Shaping a minibinder against EcfA 1

The target is the energy-coupling factor transporter ATP-binding protein EcfA 1 from Actinomycetes, or possibly one domain of it. All structures and binding effects described here are computed, and none has been measured in a laboratory.

Target sequence: MAVEPAAQSTLAARGVCVGYEDGQVLNGVDLEVTSGQPPIGLIGPSGVGKTTLIDVLHGLLRPSAGTAIFNGQQVAKLRFSEAKVFTAGARFMSQDSMTILDPRETVHDRLKAAAKEARKGGRPHTIDPETMLAGVGLAGGCLARTMRTLSGGEQQRVALATALATRPAVLVLDEPLSAVDPAGREAIAGTLRQMIDDLGIGTLIASQDLALIGALCPDVAFMAEGRIVARGSLTEVLAADHPDIRDMADNARAATEFRL

Starting design, an 84-residue minibinder: MKYRFYGLDGREIRELLKALRKQLGISEFDATRLARIILHNDVSIDEVIEAYRIRRERRRRGGDDDDILDDEDDFLAFIRRRRR

A model of the two together, with the target as the first chain:
Amino acid sequence: MAVEPAAQSTLAARGVCVGYEDGQVLNGVDLEVTSGQPPIGLIGPSGVGKTTLIDVLHGLLRPSAGTAIFNGQQVAKLRFSEAKVFTAGARFMSQDSMTILDPRETVHDRLKAAAKEARKGGRPHTIDPETMLAGVGLAGGCLARTMRTLSGGEQQRVALATALATRPAVLVLDEPLSAVDPAGREAIAGTLRQMIDDLGIGTLIASQDLALIGALCPDVAFMAEGRIVARGSLTEVLAADHPDIRDMADNARAATEFRL
Amino acid sequence: MKYRFYGLDGREIRELLKALRKQLGISEFDATRLARIILHNDVSIDEVIEAYRIRRERRRRGGDDDDILDDEDDFLAFIRRRRR
Repeated sequence: MAVEPAAQSTLAARGVCVGYEDGQVLNGVDLEVTSGQPPIGLIGPSGVGKTTLIDVLHGLLRPSAGTAIFNGQQVAKLRFSEAKVFTAGARFMSQDSMTILDPRETVHDRLKAAAKEARKGGRPHTIDPETMLAGVGLAGGCLARTMRTLSGGEQQRVALATALATRPAVLVLDEPLSAVDPAGREAIAGTLRQMIDDLGIGTLIASQDLALIGALCPDVAFMAEGRIVARGSLTEVLAADHPDIRDMADNARAATEFRL
Repeated sequence: MKYRFYGLDGREIRELLKALRKQLGISEFDATRLARIILHNDVSIDEVIEAYRIRRERRRRGGDDDDILDDEDDFLAFIRRRRR
């Protein structure tokens, strides 16, 4: 039975190459994040180029070949009004997202600022602050706290809440929840996945935490040598015949056995 | 020399964003918008910072909370006129 589809948003890397003085970092990367589709996990060795790919998708790094595209438009060539729509429609979270410049800034202030920014970019329907904090495992009483009083893990949860509350079409997360302990990550992974699914947010998650990726991402891309060398479920990817994949799979098994 | 998109690597772009956020006390969202202006136009970071500060001060005195960057062409024209 066919239902008239809702408008979809797509953020994609098409044939992306990036080279620096020290050599090639990305060597023809194709990756597409689409609203309404399940989250995609991006894994691979530390320093392989995951953050570089994210910077290209963000329009902050111009590739030497290929392009990043948001809804059919080249991200690097967006005019200012189009960039405002892009910046509101595709939200990016990194370690820099927790920066605190005003020591008196409350959690509520940060959420209100994000809502104002989203409205300016044509996204006026934000989720109420208490609902968003609950979605990332924080009590509503945290709204009145200043950002400086939060732990690193709490600050990361607020950064996630800030990005999600604006109901972006696409969400790109670079090492989310890295300051949250493994039990805490596990506790919120299910609710986070449900929110992403319910809101129809196309999501890309770059992480070294394979347990988190397994919990959140039914679709996984493994990056090695600046390329995506395996794609599929986490189980399928970790079984692929590649030295870097074997190294990661071996390290994951060793870490799991140690905990047991 | 003016910033060029090919002239910045990922670390330089993060430093640009960090500098904009720190010097202007603005959100990551607004810093990203300003960084795009610098990366796509022949304007310097110092020109952009100064122009933003002047326009923000004028709006504060007028009681106007409107987005300083709503009109990119006007913002760029303002920067370019100040180049003497």

The binder's first helix sets Ile13 against the target's Leu60 and Leu61, while its Arg14 forms salt bridges with the target's Asp55 and Asp96. From the second helix, Phe29 rests on the target's Thr87, Ala88 and Glu117, and Arg33 lies against the target's Phe80 and Lys84. Farther along the binder, an acidic stretch reaches the target's Arg79, Lys84 and Lys120. Each variant is compared with the parent sequence, meaning the best design up to that point, and every change is made in the binder.

1. What does Phe5→Met + Phe29→Tyr + Glu72→Trp do? Prediction: binding is expected to stay about the same, so the parent sequence stands. Met5, like the loop phenylalanine it replaces, only grazes the target. Tyr29 keeps the ring contacts with the target's Thr87 and Glu117 but loses Ala88. Trp72 gives up a hydrogen bond to the backbone of the target's Phe80, while packing against that residue and Ala83. Gains and losses may cancel, but the three effects cannot be separated.

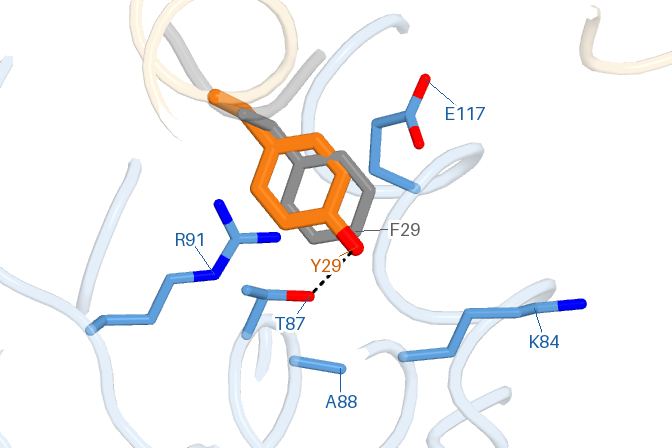
Phe29→Tyr near the target's Lys84, Thr87, Ala88 and Glu117, with the old side chain in gray, the new one in orange and target residues in blue. Only one of the repeated predictions is pictured each time, with dashes for its possible hydrogen bonds; the text counts only contacts that most of the models share.

2. How does Glu28→Ser + Arg33→Lys + His40→Ile fare? Prediction: this variant is expected to be a weaker binder and is dropped. In the parent sequence, these second-helix residues hydrogen-bond to the target's Ser97, lie against its Phe80 and Lys84, and touch its Ala76, respectively. The variant cannot be placed reliably on the target, so its contacts are unknown and no single change can be blamed.

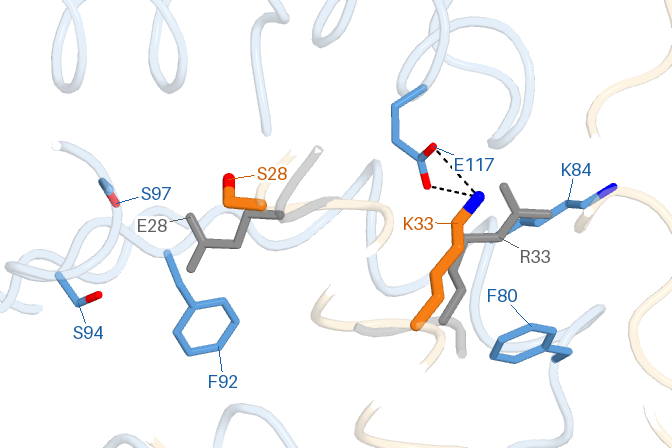
Arg33→Lys and Glu28→Ser, with target residues including Phe80, Lys84 and Ser97.

3. What follows from Asp67→Glu, in a binder loop? Prediction: the calculation sees little difference, and Asp67 stays. The aspartate lies against the target's Lys120, whereas the longer glutamate keeps the charge but finds no lasting partner. That particular contact appears dispensable here.

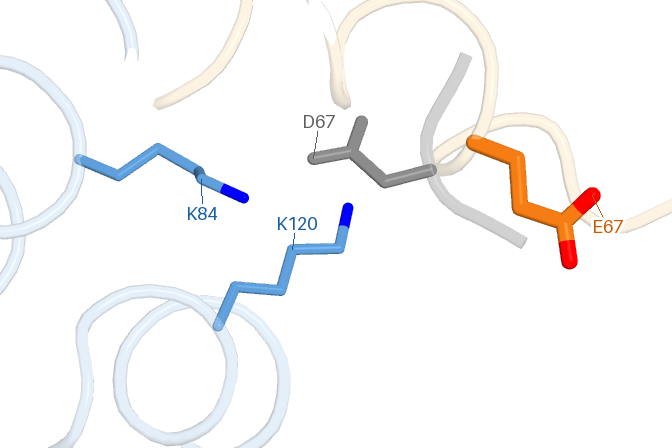
Asp67→Glu beside the target's Lys84 and Lys120.

4. What is the effect of Tyr6→Leu + Arg21→Gln + Phe29→Asn? Prediction: the set is expected neither to help nor to hurt, and is not kept. Leu6 only brushes the target's Arg62, where tyrosine packed, and Gln21 loses the arginine's hydrogen bond to the backbone of the target's Asp96. Asn29 still touches the target's Thr87 and trades ring packing for a hydrogen bond to Glu117. New salt bridges, from the binder's Lys18 and Glu72 to the target's Asp96 and Arg79 respectively, may make up for the losses.

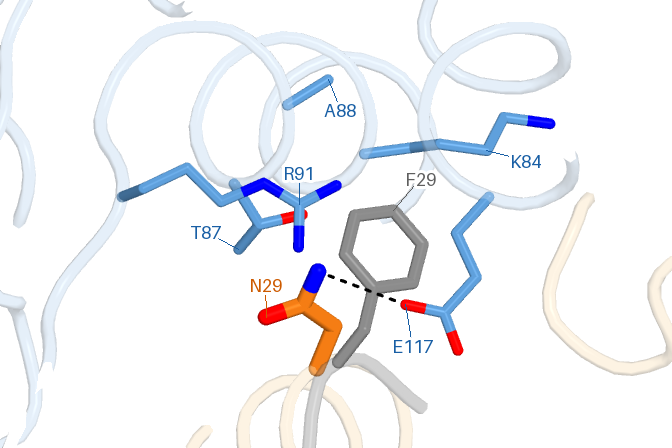
Phe29→Asn among the target's Lys84, Thr87, Ala88, Arg91 and Glu117.

5. How does Tyr6→Asp compare on its own? Prediction: binding is modelled as essentially unchanged, and the parent sequence remains. The tyrosine's packing against the target's Arg62 disappears, and the aspartate makes no stable contact despite its complementary charge. Together with the leucine variant, this suggests that the binder's position 6 contributes little.

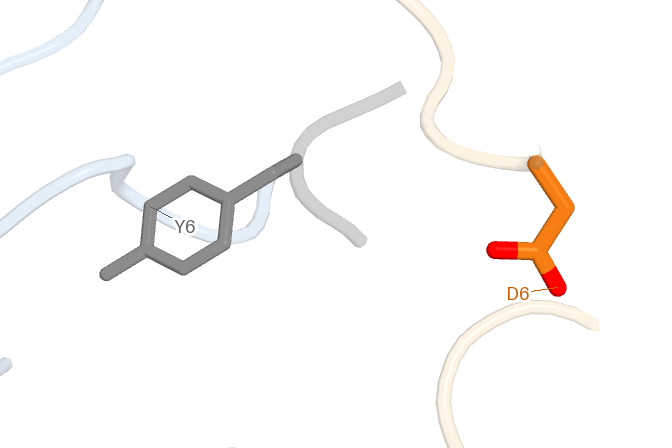
Tyr6→Asp, with the old binder overlaid on the new pose and no target residue near enough to draw.

6. What happens with Phe5→Trp, in the same loop? Prediction: the calculation has no real preference, so Phe5 is retained. The larger ring packs against the target's Leu61 and Arg62, where phenylalanine only skimmed Arg62. Added contact evidently need not bring a predicted gain.

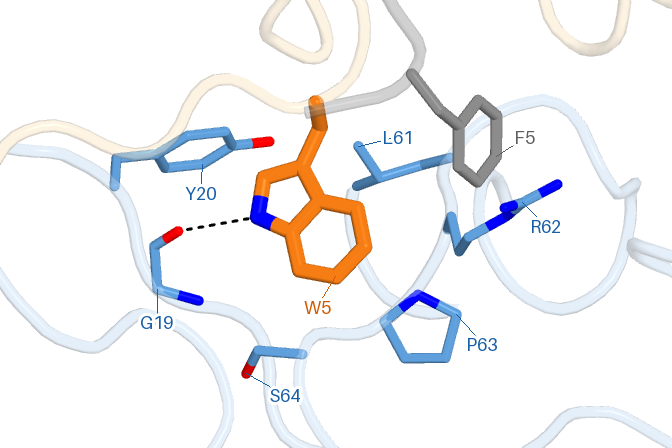
Phe5→Trp near the target's Tyr20, Leu61 and Arg62, with the old binder overlaid on the new pose.

7. Where does Leu8→Ser + Lys22→Glu + Glu28→Asp lead? Prediction: the combination is predicted to improve binding and becomes the parent sequence. Leu8 and Lys22 had only glancing contact with the target's Leu61 and Leu101, respectively, and their replacements have no steady partners. The shorter Asp28 packs against the target's Ser97, to which glutamate had hydrogen-bonded. These contacts do not explain the gain, and it belongs to the three changes together.

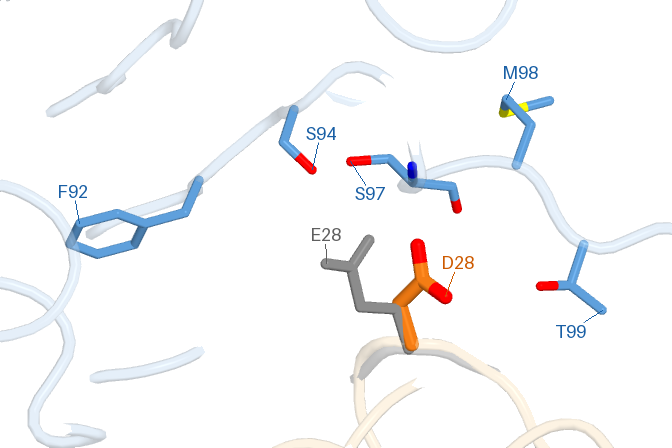
Glu28→Asp with the target's Phe92, Ser94, Ser97, Met98 and Thr99.

8. What does Asp67→Asn do to the new parent sequence? Prediction: it is expected to hurt, and is discarded. Asp67 sits loosely by the target's Lys84 and Lys120, and with asparagine no dependable binding arrangement emerges. Asparagine is similar in size but neutral, whereas the tolerated glutamate was negative. Attraction to the lysines may therefore matter even without close contact.

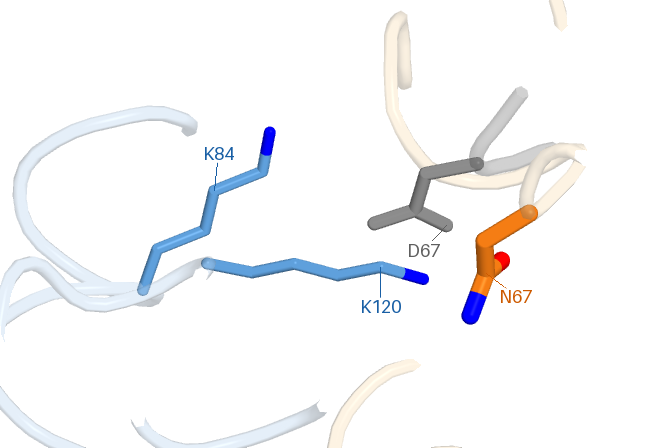
Asp67→Asn beside the target's Lys84 and Lys120.

9. How does Glu72→Leu, in the binder's fourth helix, turn out? Prediction: this change is predicted to impair binding, so Glu72 stays. Glutamate packs on the target's Phe80 and hydrogen-bonds to its backbone, a bond that leucine's side chain cannot make. The variant's placement is too uncertain to read. The lost bond is unlikely to be the whole reason, since variant 1 tolerated tryptophan here, possibly through its broader packing.

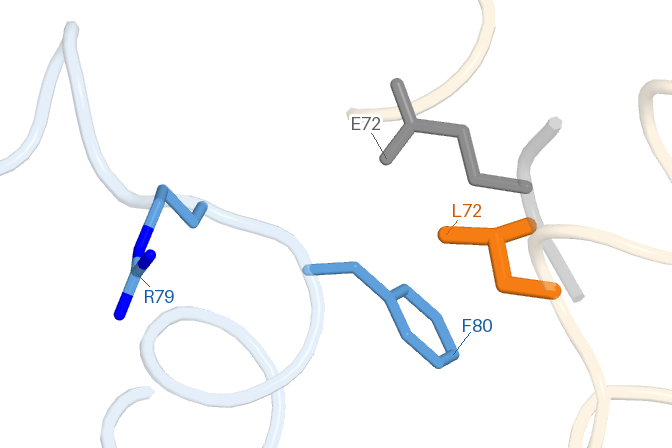
Glu72→Leu next to the target's Arg79 and Phe80.

10. What comes of Phe29→Tyr + Asp70→Glu + Glu72→Leu? Prediction: the trio is disfavored by the calculation and set aside. It alters the binder's ring on the target's Thr87, its salt bridge to the target's Lys84 and its contact with the target's Phe80. Again the complex cannot be modelled with confidence. Leu72 was unfavorable alone and could account for this, leaving the other two changes unresolved.

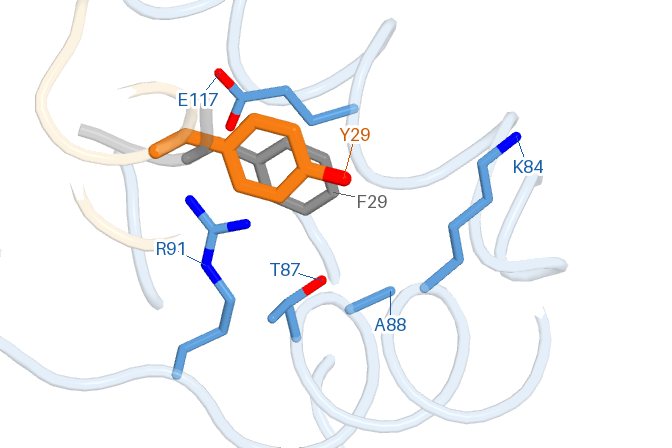
Phe29→Tyr with target residues including Thr87, Ala88 and Glu117.

11. What is the result of Arg14→Gln, in the first helix? Prediction: binding is expected to be much as before, and Arg14 is kept. In this parent sequence, the arginine forms salt bridges with the target's Asp55 and Asp174, while glutamine merely brushes the target's Ser94 and Asp96. The bridges may be worth little overall because charged groups must shed water to pair.

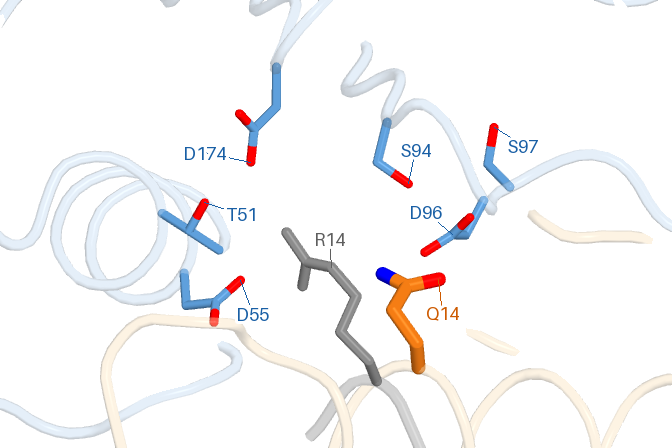
Arg14→Gln near the target's Asp55, Ser94, Asp96 and Asp174.

12. How does Arg33→Leu, in the second helix, affect the design? Prediction: it is predicted to boost binding greatly, and is carried forward. Arginine held a positive charge close to the target's positive Lys84. Leucine removes that charge and packs against the target's Phe80, Ala83 and Lys84, whose long side chain offers a hydrocarbon surface. The binder's Thr32 also settles on the target's Thr87 and its Asp67 pairs with the target's Lys120, although its His40 stops packing on the target's Ala76. Relief of repulsion and better nonpolar packing probably both contribute.

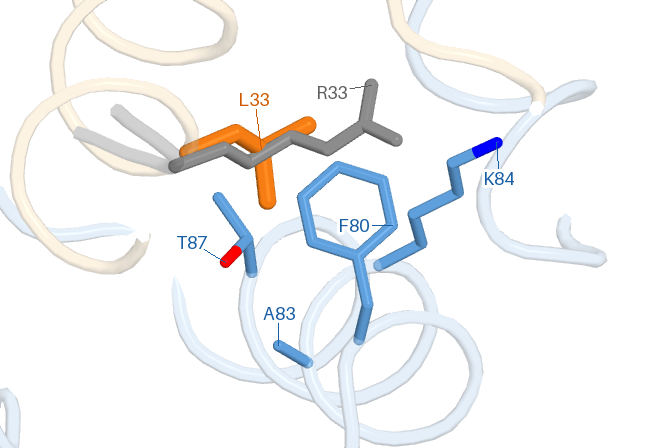
Arg33→Leu among the target's Phe80, Ala83, Lys84 and Thr87.

13. What does Leu17→Glu, in the first helix, bring? Prediction: the variant is expected to be a far weaker binder and is rejected. Leu17 packs against the target's Leu60, which glutamate scarcely reaches. The binder shifts, its Asp28 leaving the target's Ser97 and its Phe29 losing the target's Ala88, while some new contacts form elsewhere. A charge probably fits poorly against this nonpolar spot, and may also disturb the binder's own packing.

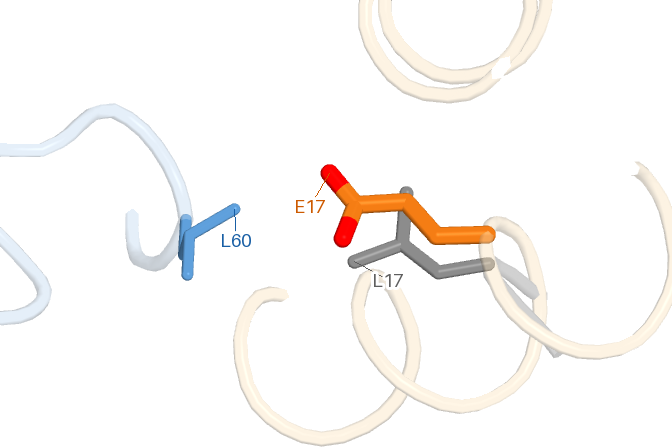
Leu17→Glu by the target's Leu60, with the old binder overlaid on the new pose.

14. How does Asp9→Thr, just before the first helix, perform? Prediction: it is expected to help, and joins the parent sequence. Asp9 touched the target's Tyr20 in the starting design but by now has no consistent partner. Threonine packs on that ring, and the binder's Phe5 comes to rest on the target's Leu60, Leu61 and Arg62. A neutral side chain with a methyl group plausibly suits the aromatic surface better. The gain comes despite a lost salt bridge between the binder's Arg14 and the target's Asp174.

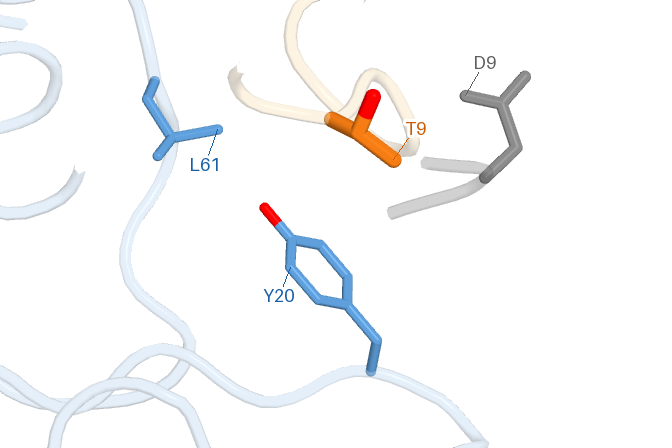
Asp9→Thr near the target's Tyr20 and Leu61, with the old binder overlaid on the new pose.

15. What about Gly10→Ser, in the first helix? Prediction: no appreciable effect on binding is expected, so Gly10 remains. Glycine's backbone hydrogen-bonds to the target's Tyr20. Serine bonds to the target's Thr52 and Asp55 instead, and the backbone of the binder's Ser8 takes over the link to Tyr20. The new bonds may simply replace ones made with water.

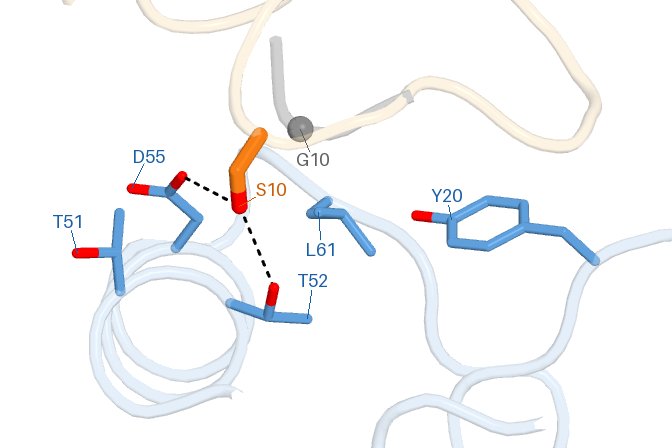
Gly10→Ser with the target's Tyr20, Thr51, Thr52, Asp55 and Leu61.

16. What does Asp67→Glu do in the present parent sequence? Prediction: the two are computed to bind about equally well, and Asp67 is retained. Aspartate now forms a salt bridge with the target's Lys84 and lies against its Lys120, whereas glutamate both packs on and pairs with Lys120. This fits the idea that charge matters more here than the exact partner.

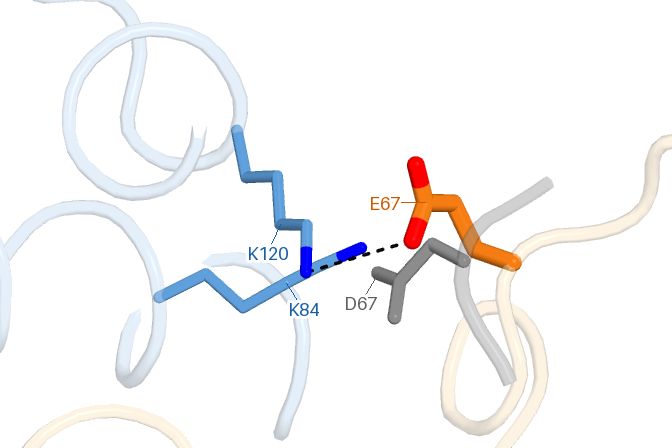
Asp67→Glu with the target's Lys84 and Lys120.

The best design overall is variant 14, which carries Leu8→Ser + Asp9→Thr + Lys22→Glu + Glu28→Asp + Arg33→Leu. It is predicted to bind far better than the starting design, and its interface is modelled with confidence.

Final sequence: MKYRFYGSTGREIRELLKALREQLGISDFDATLLARIILHNDVSIDEVIEAYRIRRERRRRGGDDDDILDDEDDFLAFIRRRRR

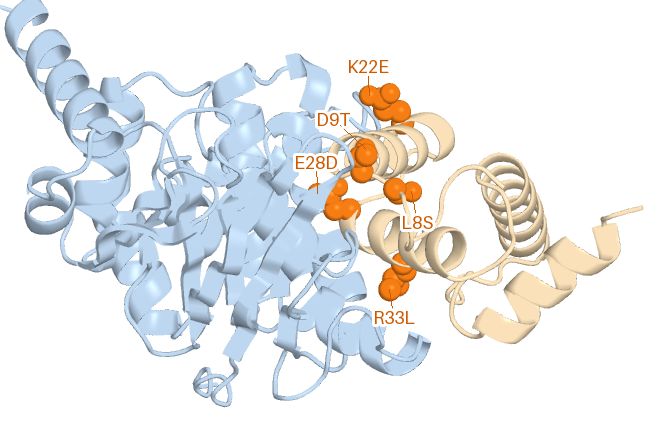
The whole final complex, with the target in pale blue, the binder in pale orange and the side chains that differ from the start as orange spheres.

The predictions favor a binder that covers two nonpolar patches on this target. Leucine at binder position 17, joined by Ile13 and Leu39, covers the target's Leu60. Leucine at binder position 33 meets the target's Phe80, Ala83 and Lys84. Around these patches, the calculation prefers threonine to aspartate at binder position 9, against the target's Tyr20, and an acidic residue at 67, near the target's Lys84 and Lys120. It also prefers glutamate to leucine at 72, beside the target's Phe80. The binder's Ser8, Glu22 and Asp28 are supported only as a set, while positions 5, 6, 10 and 14 tolerate the replacements tried.

The changes to avoid, by these predictions, are a negative charge facing the target's Leu60, a positive charge next to its Lys84, and loss of the binder's negative charge at position 67.